# Working through a minibinder for NIP7

The starting design is an 83-residue minibinder that lays its first two helices across strands and flanking helices of its target, the 60S ribosome subunit biogenesis protein NIP7 homolog. All structures and outcomes here are computed predictions, unverified by experiment.

Target sequence: MVSPLLLSQYKVWVKPGTEQSFLYGNHVLKSGLGRITENTAQYQGVVVYSMADVPLGFGVTAKSTQDCRKVDPMAIVVFHQADVGEYVRHEETLT

Starting design: SARMALLRFFRKGLRVFAGNSPDTQRPGYPMMVRFTRRLAGRSASEFSEADDAAAVEELMRVDVDALSDDELYAIQERILRPQ

Predicted starting complex, target first:
Amino acid sequence: MVSPLLLSQYKVWVKPGTEQSFLYGNHVLKSGLGRITENTAQYQGVVVYSMADVPLGFGVTAKSTQDCRKVDPMAIVVFHQADVGEYVRHEETLT
Amino acid sequence: SARMALLRFFRKGLRVFAGNSPDTQRPGYPMMVRFTRRLAGRSASEFSEADDAAAVEELMRVDVDALSDDELYAIQERILRPQ
Repeated sequence: MVSPLLLSQYKVWVKPGTEQSFLYGNHVLKSGLGRITENTAQYQGVVVYSMADVPLGFGVTAKSTQDCRKVDPMAIVVFHQADVGEYVRHEETLT
Repeated sequence: SARMALLRFFRKGLRVFAGNSPDTQRPGYPMMVRFTRRLAGRSASEFSEADDAAAVEELMRVDVDALSDDELYAIQERILRPQ
């Protein structure tokens, strides 16, 4: 079965320490970057995941895949755009 | 409210992918559909390939800056309901 949802995608995975930080609106620093898809351009819209493949939200890359290897650990590699933590915190009832 | 929080999240996601070049926008719409469904607790097995294709096609026609909250909510609700 071939679904359009299986087309190529641009993704970033963040380390466990960064997961909570991202869910509270912080950008992803190089030190918190776990994985990034190959050939991801600078300023690319991406889905942000935990290392356990749990979707956390959306970001825009600040650096390309290649540049992510070269930057200082405190440099931003993904700008935060949206996170599911905001949704969960505003939910009137938990399910 | 949770409805408004989910709607705001959905609008932010659409804005992220609408702002990219055409080459990068199209891969983002399938991820938006999958992500929205996962947040709503829906399984991928609830949806056919036709459901998936229709959802992506609808998002590709969206001008996120021109939509009211009610219009966007209607789109979100359609994505969450199998045909």

The binder's first helix runs past target Phe58, Glu86 and Tyr87, while its second reaches target Leu5, Val47 and Pro55. Each design below changes the parent, meaning the best design so far.

## Design 1

Problem: In the binder's first helix, Ala5 touches target Tyr87 and His90, and Phe9 nestles against target Phe58, Ala82, Asp83 and Val84. Would changing Ala5 to Glu and Phe9 to Val compromise the hold?

Solution: Yes, it likely would. No reliable pose emerges, so the cause is uncertain: valine may underfill the ring's space, or glutamate may be repelled by nearby target acids.

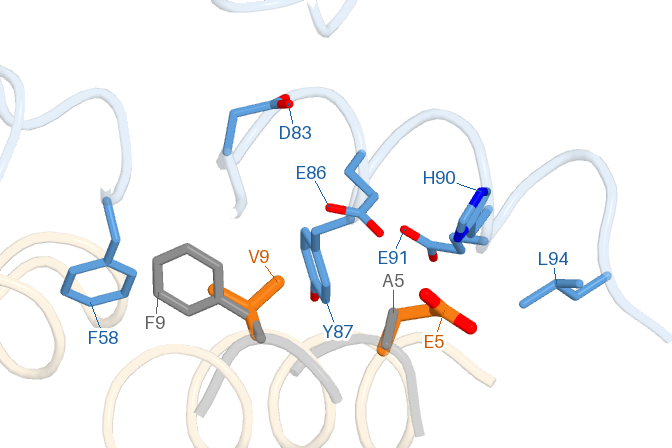
Phe9 to Val and Ala5 to Glu near target Phe58, Tyr87 and His90, with old side chains gray, new ones orange and target residues blue. The close-ups each come from a single predicted structure, whose polar contacts are dashed; the discussion ignores those that don't recur across predictions.

## Design 2

Problem: Binder Pro27, in the second helix, rests on target Ser8 and Gln9. Is the Pro27 to Ala variant a poorer binder than the parent?

Solution: No, it is predicted to be equivalent, and the parent stays. Alanine's placement is uncertain, but the proline ring seems dispensable.

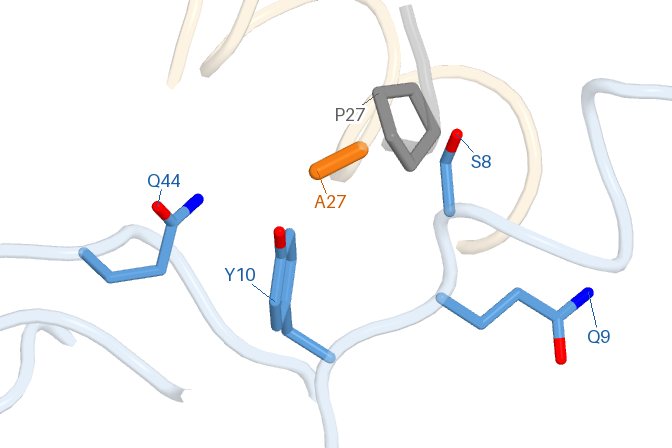
Pro27 to Ala beside target Ser8 and Gln9.

## Design 3

Problem: Binder Ala2, in the first helix, touches target Glu91, while Arg34, in the second, leans on target Leu5 and hydrogen-bonds to its backbone. Should we worry that Ala2 to Tyr with Arg34 to Gln might wreck binding?

Solution: No, the pair seems to leave predicted binding alone, and neither change is kept. The pose is too uncertain to explain why.

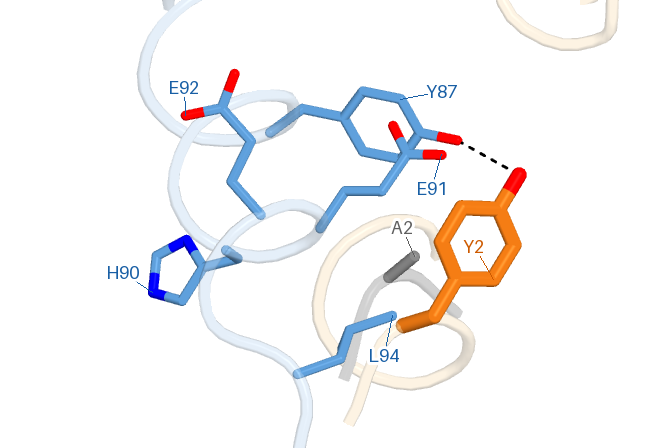
Ala2 to Tyr near target Tyr87, His90 and Glu91.

## Design 4

Problem: Binder Asn20, in the loop between those helices, hydrogen-bonds to the backbone of target Gly45. Does Asn20 to Glu hurt binding?

Solution: No, it is predicted to help greatly, and this becomes the parent. Glu20 hydrogen-bonds to target Gln44 instead, while binder Met31 leaves target Tyr49. The new bond may help seat the loop, though it hardly explains so large a gain.

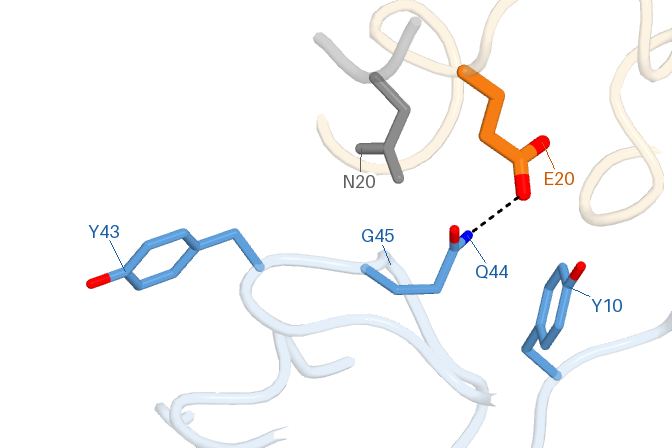
Asn20 to Glu beside target Gln44 and Gly45.

## Design 5

Problem: In the binder's second helix, Pro30 now only grazes target Gln9, while Phe35 covers target Val47, Pro55 through Phe58, and Val84. Is Pro30 to Leu with Phe35 to Met likely to strengthen binding?

Solution: Yes, likely by a wide margin, and both carry forward. Leu30 meets target Leu5 and Leu6, Met35 retains target Pro55 and Phe58, and binder Glu20 adds a hydrogen bond to the backbone of target Gly45. Replacing proline may steady the helix and bury hydrophobic surface, but the changes cannot be credited separately.

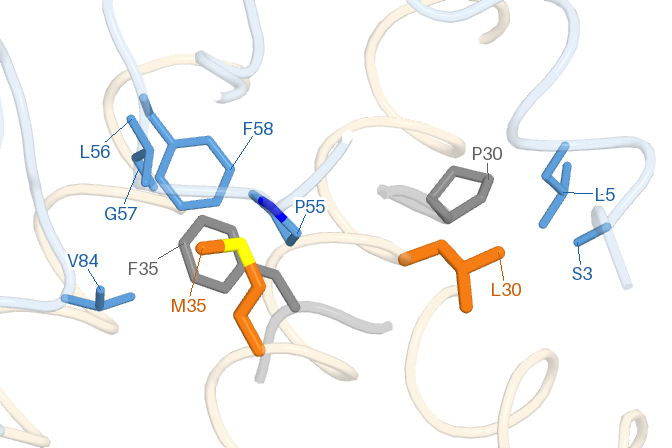
Phe35 to Met and Pro30 to Leu near target Leu5, Pro55 and Phe58.

## Design 6

Problem: Binder Met32, in the second helix, touches target Phe58, while Gly41, in the following loop, has no lasting target contact. Would Met32 to Val with Gly41 to Ala compromise the hold?

Solution: Unlikely; the hold would probably tighten, making this the parent. Val32 still touches target Phe58, now joined by binder Met31, although backbone hydrogen bonds to target Gln9 and Tyr87 disappear. Both replacements are less flexible, which might lower the cost of settling onto the target.

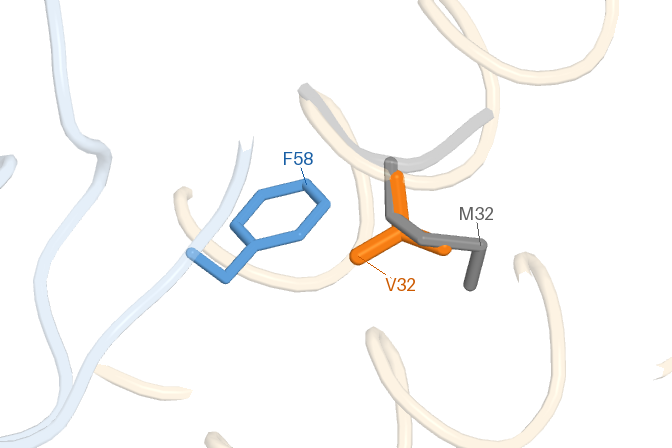
Met32 to Val beside target Phe58.

## Design 7

Problem: Binder Lys12, in the first helix, touches target Ala82 and forms a salt bridge with target Glu86; binder Met31 lies against target Val47 and Phe58. Is the variant with Lys12 to Arg and Met31 to Trp a poorer binder?

Solution: Yes, it is predicted to be poorer. Arg12 keeps the bridge but loses target Ala82, while Trp31 also reaches target Leu6, Gln9, Tyr49 and Pro55. Broader contact need not mean better fit: the ring may crowd the interface, or lysine's packing may be missed.

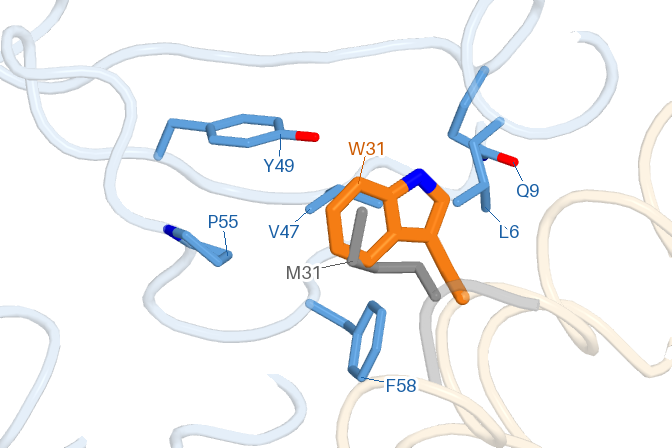
Met31 to Trp among target Val47, Tyr49 and Phe58.

## Design 8

Problem: Binder Leu30 sits on target Leu5 and Leu6, and binder Met35 on target Pro55 and Phe58. Should we worry about changing Leu30 to Val and Met35 to Trp?

Solution: Yes, binding is predicted to worsen sharply. Val30 keeps the same partners, but Trp35 loses target Phe58. Tryptophan may be too bulky here, and valine may support the helix less well than leucine.

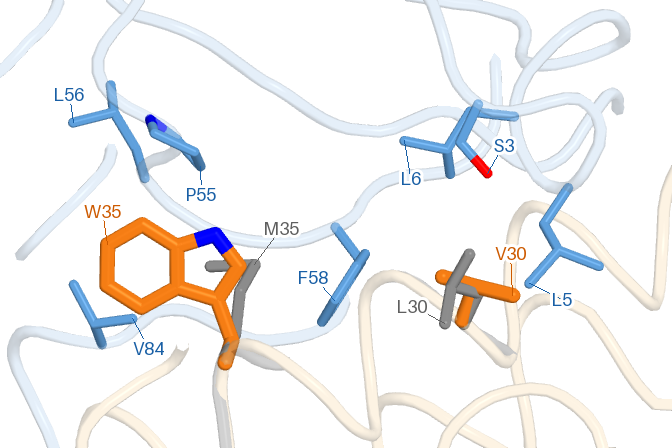
Met35 to Trp and Leu30 to Val near target Leu5, Leu6, Pro55 and Phe58.

## Design 9

Problem: Binder Leu6, in the first helix, leans on target Tyr87. Does Leu6 to Met hurt binding?

Solution: No, predicted binding is essentially unchanged, so the parent stays. Methionine touches the same tyrosine, plausibly offering a similar nonpolar surface.

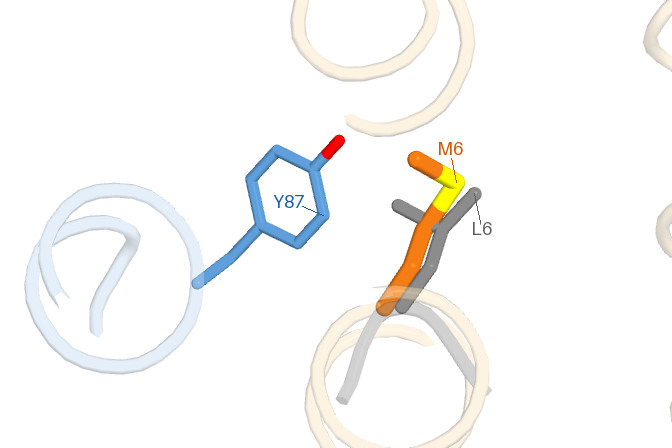
Binder Leu6 to Met beside target Tyr87.

## Design 10

Problem: Binder Arg8, in the first helix, forms a salt bridge with target Glu86, and binder Leu30 contacts target Leu5 and Leu6. Is Arg8 to Tyr with Leu30 to Phe likely to strengthen binding?

Solution: No, it is probably neutral, and neither is kept. Tyr8 makes no lasting contact, while Phe30 retains both target leucines. The bridge may be dispensable, unless phenylalanine offsets its loss.

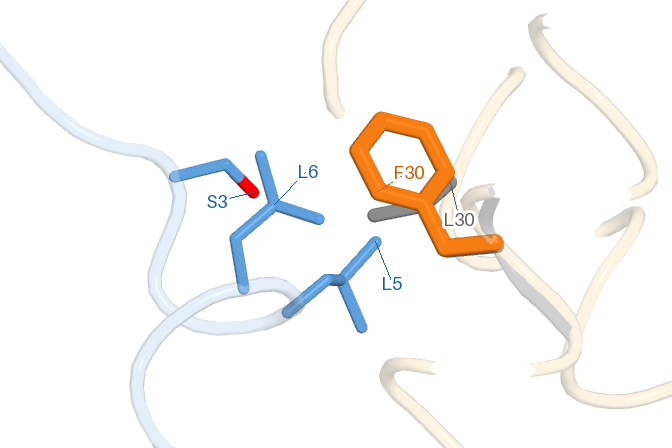
Leu30 to Phe beside target Ser3, Leu5 and Leu6.

## Design 11

Problem: Binder Glu20 hydrogen-bonds to target Gln44 and the backbone of target Gly45. Would reverting Glu20 to Asn compromise the hold?

Solution: Unlikely; the hold probably stays the same, and the parent keeps glutamate. Asn20 loses the backbone bond but reaches target Gln44, which it does not bond to in the starting design. That partner may matter more than charge, and the value of a change seems to depend on the surrounding sequence.

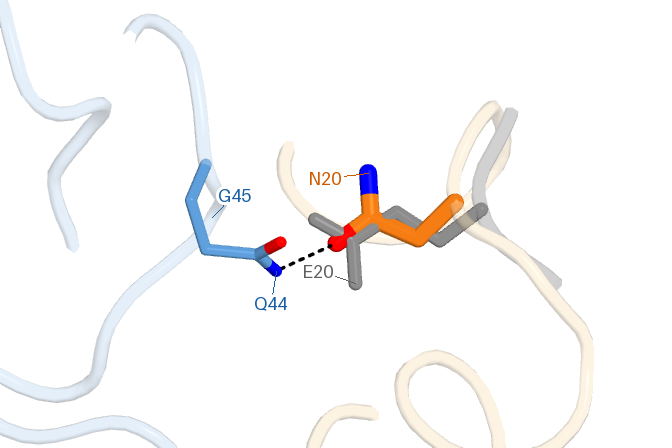
Glu20 to Asn beside target Gln44 and Gly45.

## Design 12

Problem: Binder Val16, in the first helix, fits against target Gly45, Phe58 and Gln81, and binder Met31 against target Val47 and Phe58. Does Val16 to Met with Met31 to Val make a poorer binder?

Solution: Yes, a far poorer one is predicted. Met16 loses target Gly45, and Val31 loses target Val47. The pose shifts, binder Lys12 loses its salt bridge, and binder Phe17 leaves target Gly45 and Val46. Lengthening one side chain while shortening another may unseat the helices.

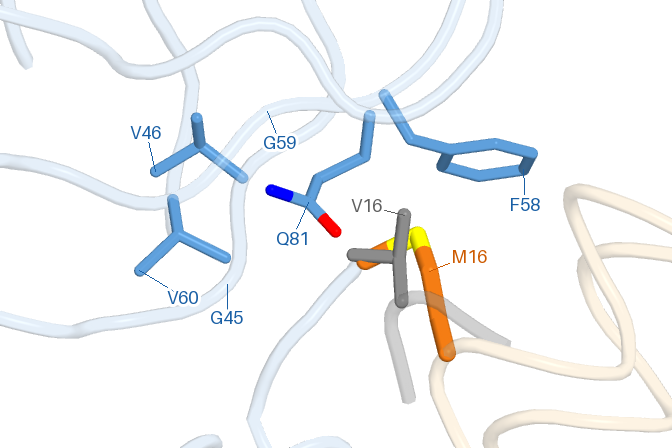
Val16 to Met among target Gly45, Phe58 and Gln81.

## Design 13

Problem: Changing binder Leu6 to Asn makes its contact with target Tyr87 polar. Should we worry that this might wreck binding?

Solution: No, modelled binding is about the same, and the parent stays. Asn6 still touches the tyrosine, to which binder Leu39 gains a backbone hydrogen bond. This position apparently does not require a hydrophobic side chain.

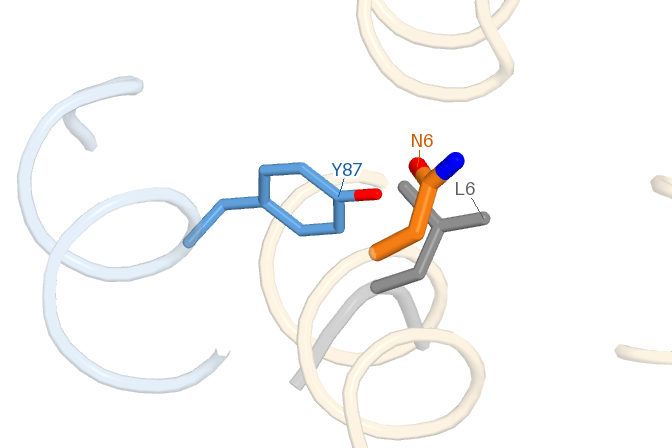
Binder Leu6 to Asn beside target Tyr87.

## Design 14

Problem: Binder Leu6 touches target Tyr87, and binder Val16 touches target Gly45, Phe58 and Gln81. Does trimming Leu6 to Ala and Val16 to Ala hurt binding?

Solution: Yes, it is expected to hurt. Ala6 keeps its partner, but Ala16 retains only target Gln81. Since position 6 tolerates other changes, lost packing at 16 is the likelier cause, though it is not isolated.

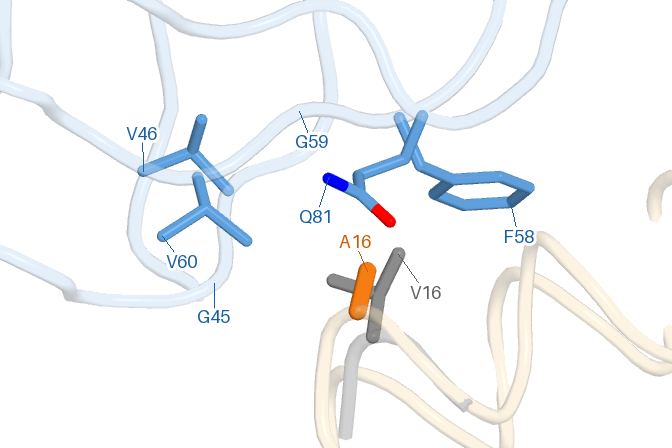
Val16 to Ala among target Gly45, Phe58 and Gln81.

## Design 15

Problem: Binder Phe9 contacts target Phe58 and Ala82 through Val84, while binder Glu20 bonds to target Gln44 and Gly45. Is Phe9 to His with Glu20 to Leu likely to strengthen binding?

Solution: No, it probably weakens it severely. There is no dependable pose to explain this, but histidine is more polar than phenylalanine, and leucine's side chain cannot hydrogen-bond. Either could contribute.

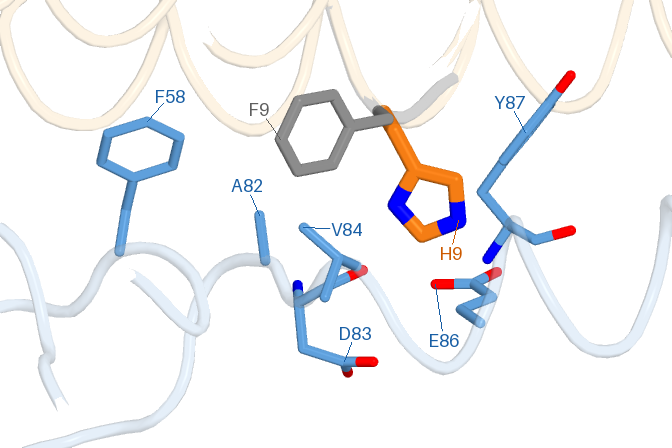
Phe9 to His, laid onto the parent's pose, near target Phe58, Ala82 and Val84.

## Design 16

Problem: Binder Pro27 rests on target Gln9. Would Pro27 to Leu compromise the hold?

Solution: Unlikely; the hold probably stays the same, as does the parent. Leu27 touches target Ser8 and Gln9, polar residues that may offer little reward for extra hydrophobic bulk.

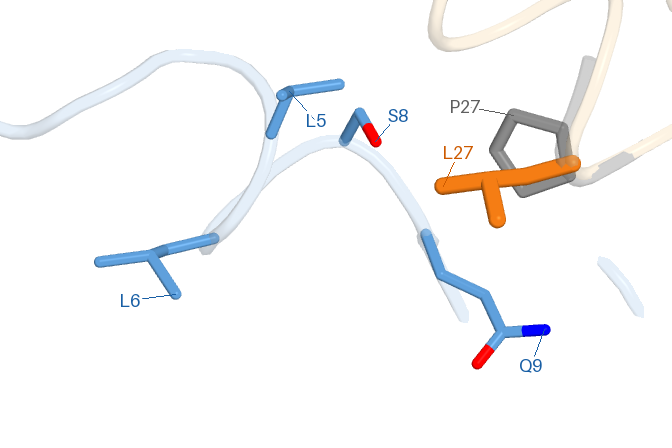
Pro27 to Leu beside target Ser8 and Gln9.

## What the target wants

The best overall is Design 6, predicted to bind far better than the start, with a confidently modelled interface. It carries Asn20 to Glu, Pro30 to Leu, Met32 to Val, Phe35 to Met and Gly41 to Ala.

Final sequence: SARMALLRFFRKGLRVFAGESPDTQRPGYLMVVRMTRRLAARSASEFSEADDAAAVEELMRVDVDALSDDELYAIQERILRPQ

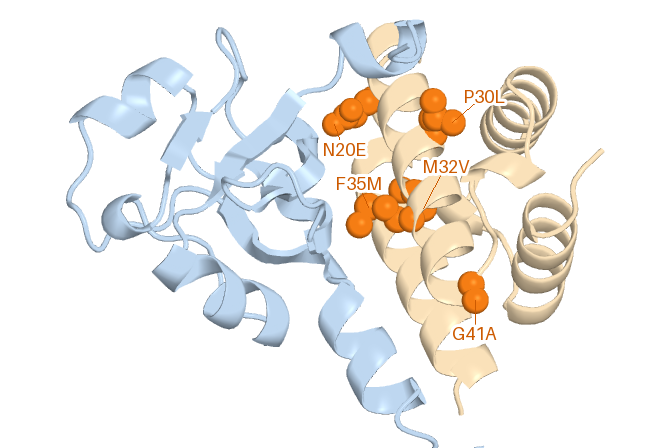
The final complex, with the target pale blue, the binder pale orange and side chains that differ from the start as orange spheres.

The predictions favor a closely fitted hydrophobic surface around target Phe58, built from binder Phe9 and Phe17, compact Val16 and Val32, and flexible Met31 and Met35. They also favor leucine, or perhaps phenylalanine, at binder position 30 against target Leu5 and Leu6, and a polar side chain at binder position 20 that reaches target Gln44. Binder Lys12 supplies a salt bridge to target Glu86, while binder positions 6 and 27 tolerate variety.

Judging from paired changes, where blame remains uncertain, the predictions favor binders that avoid smaller or more polar residues at 9, resizing at 16 or 31, and tryptophan at 35.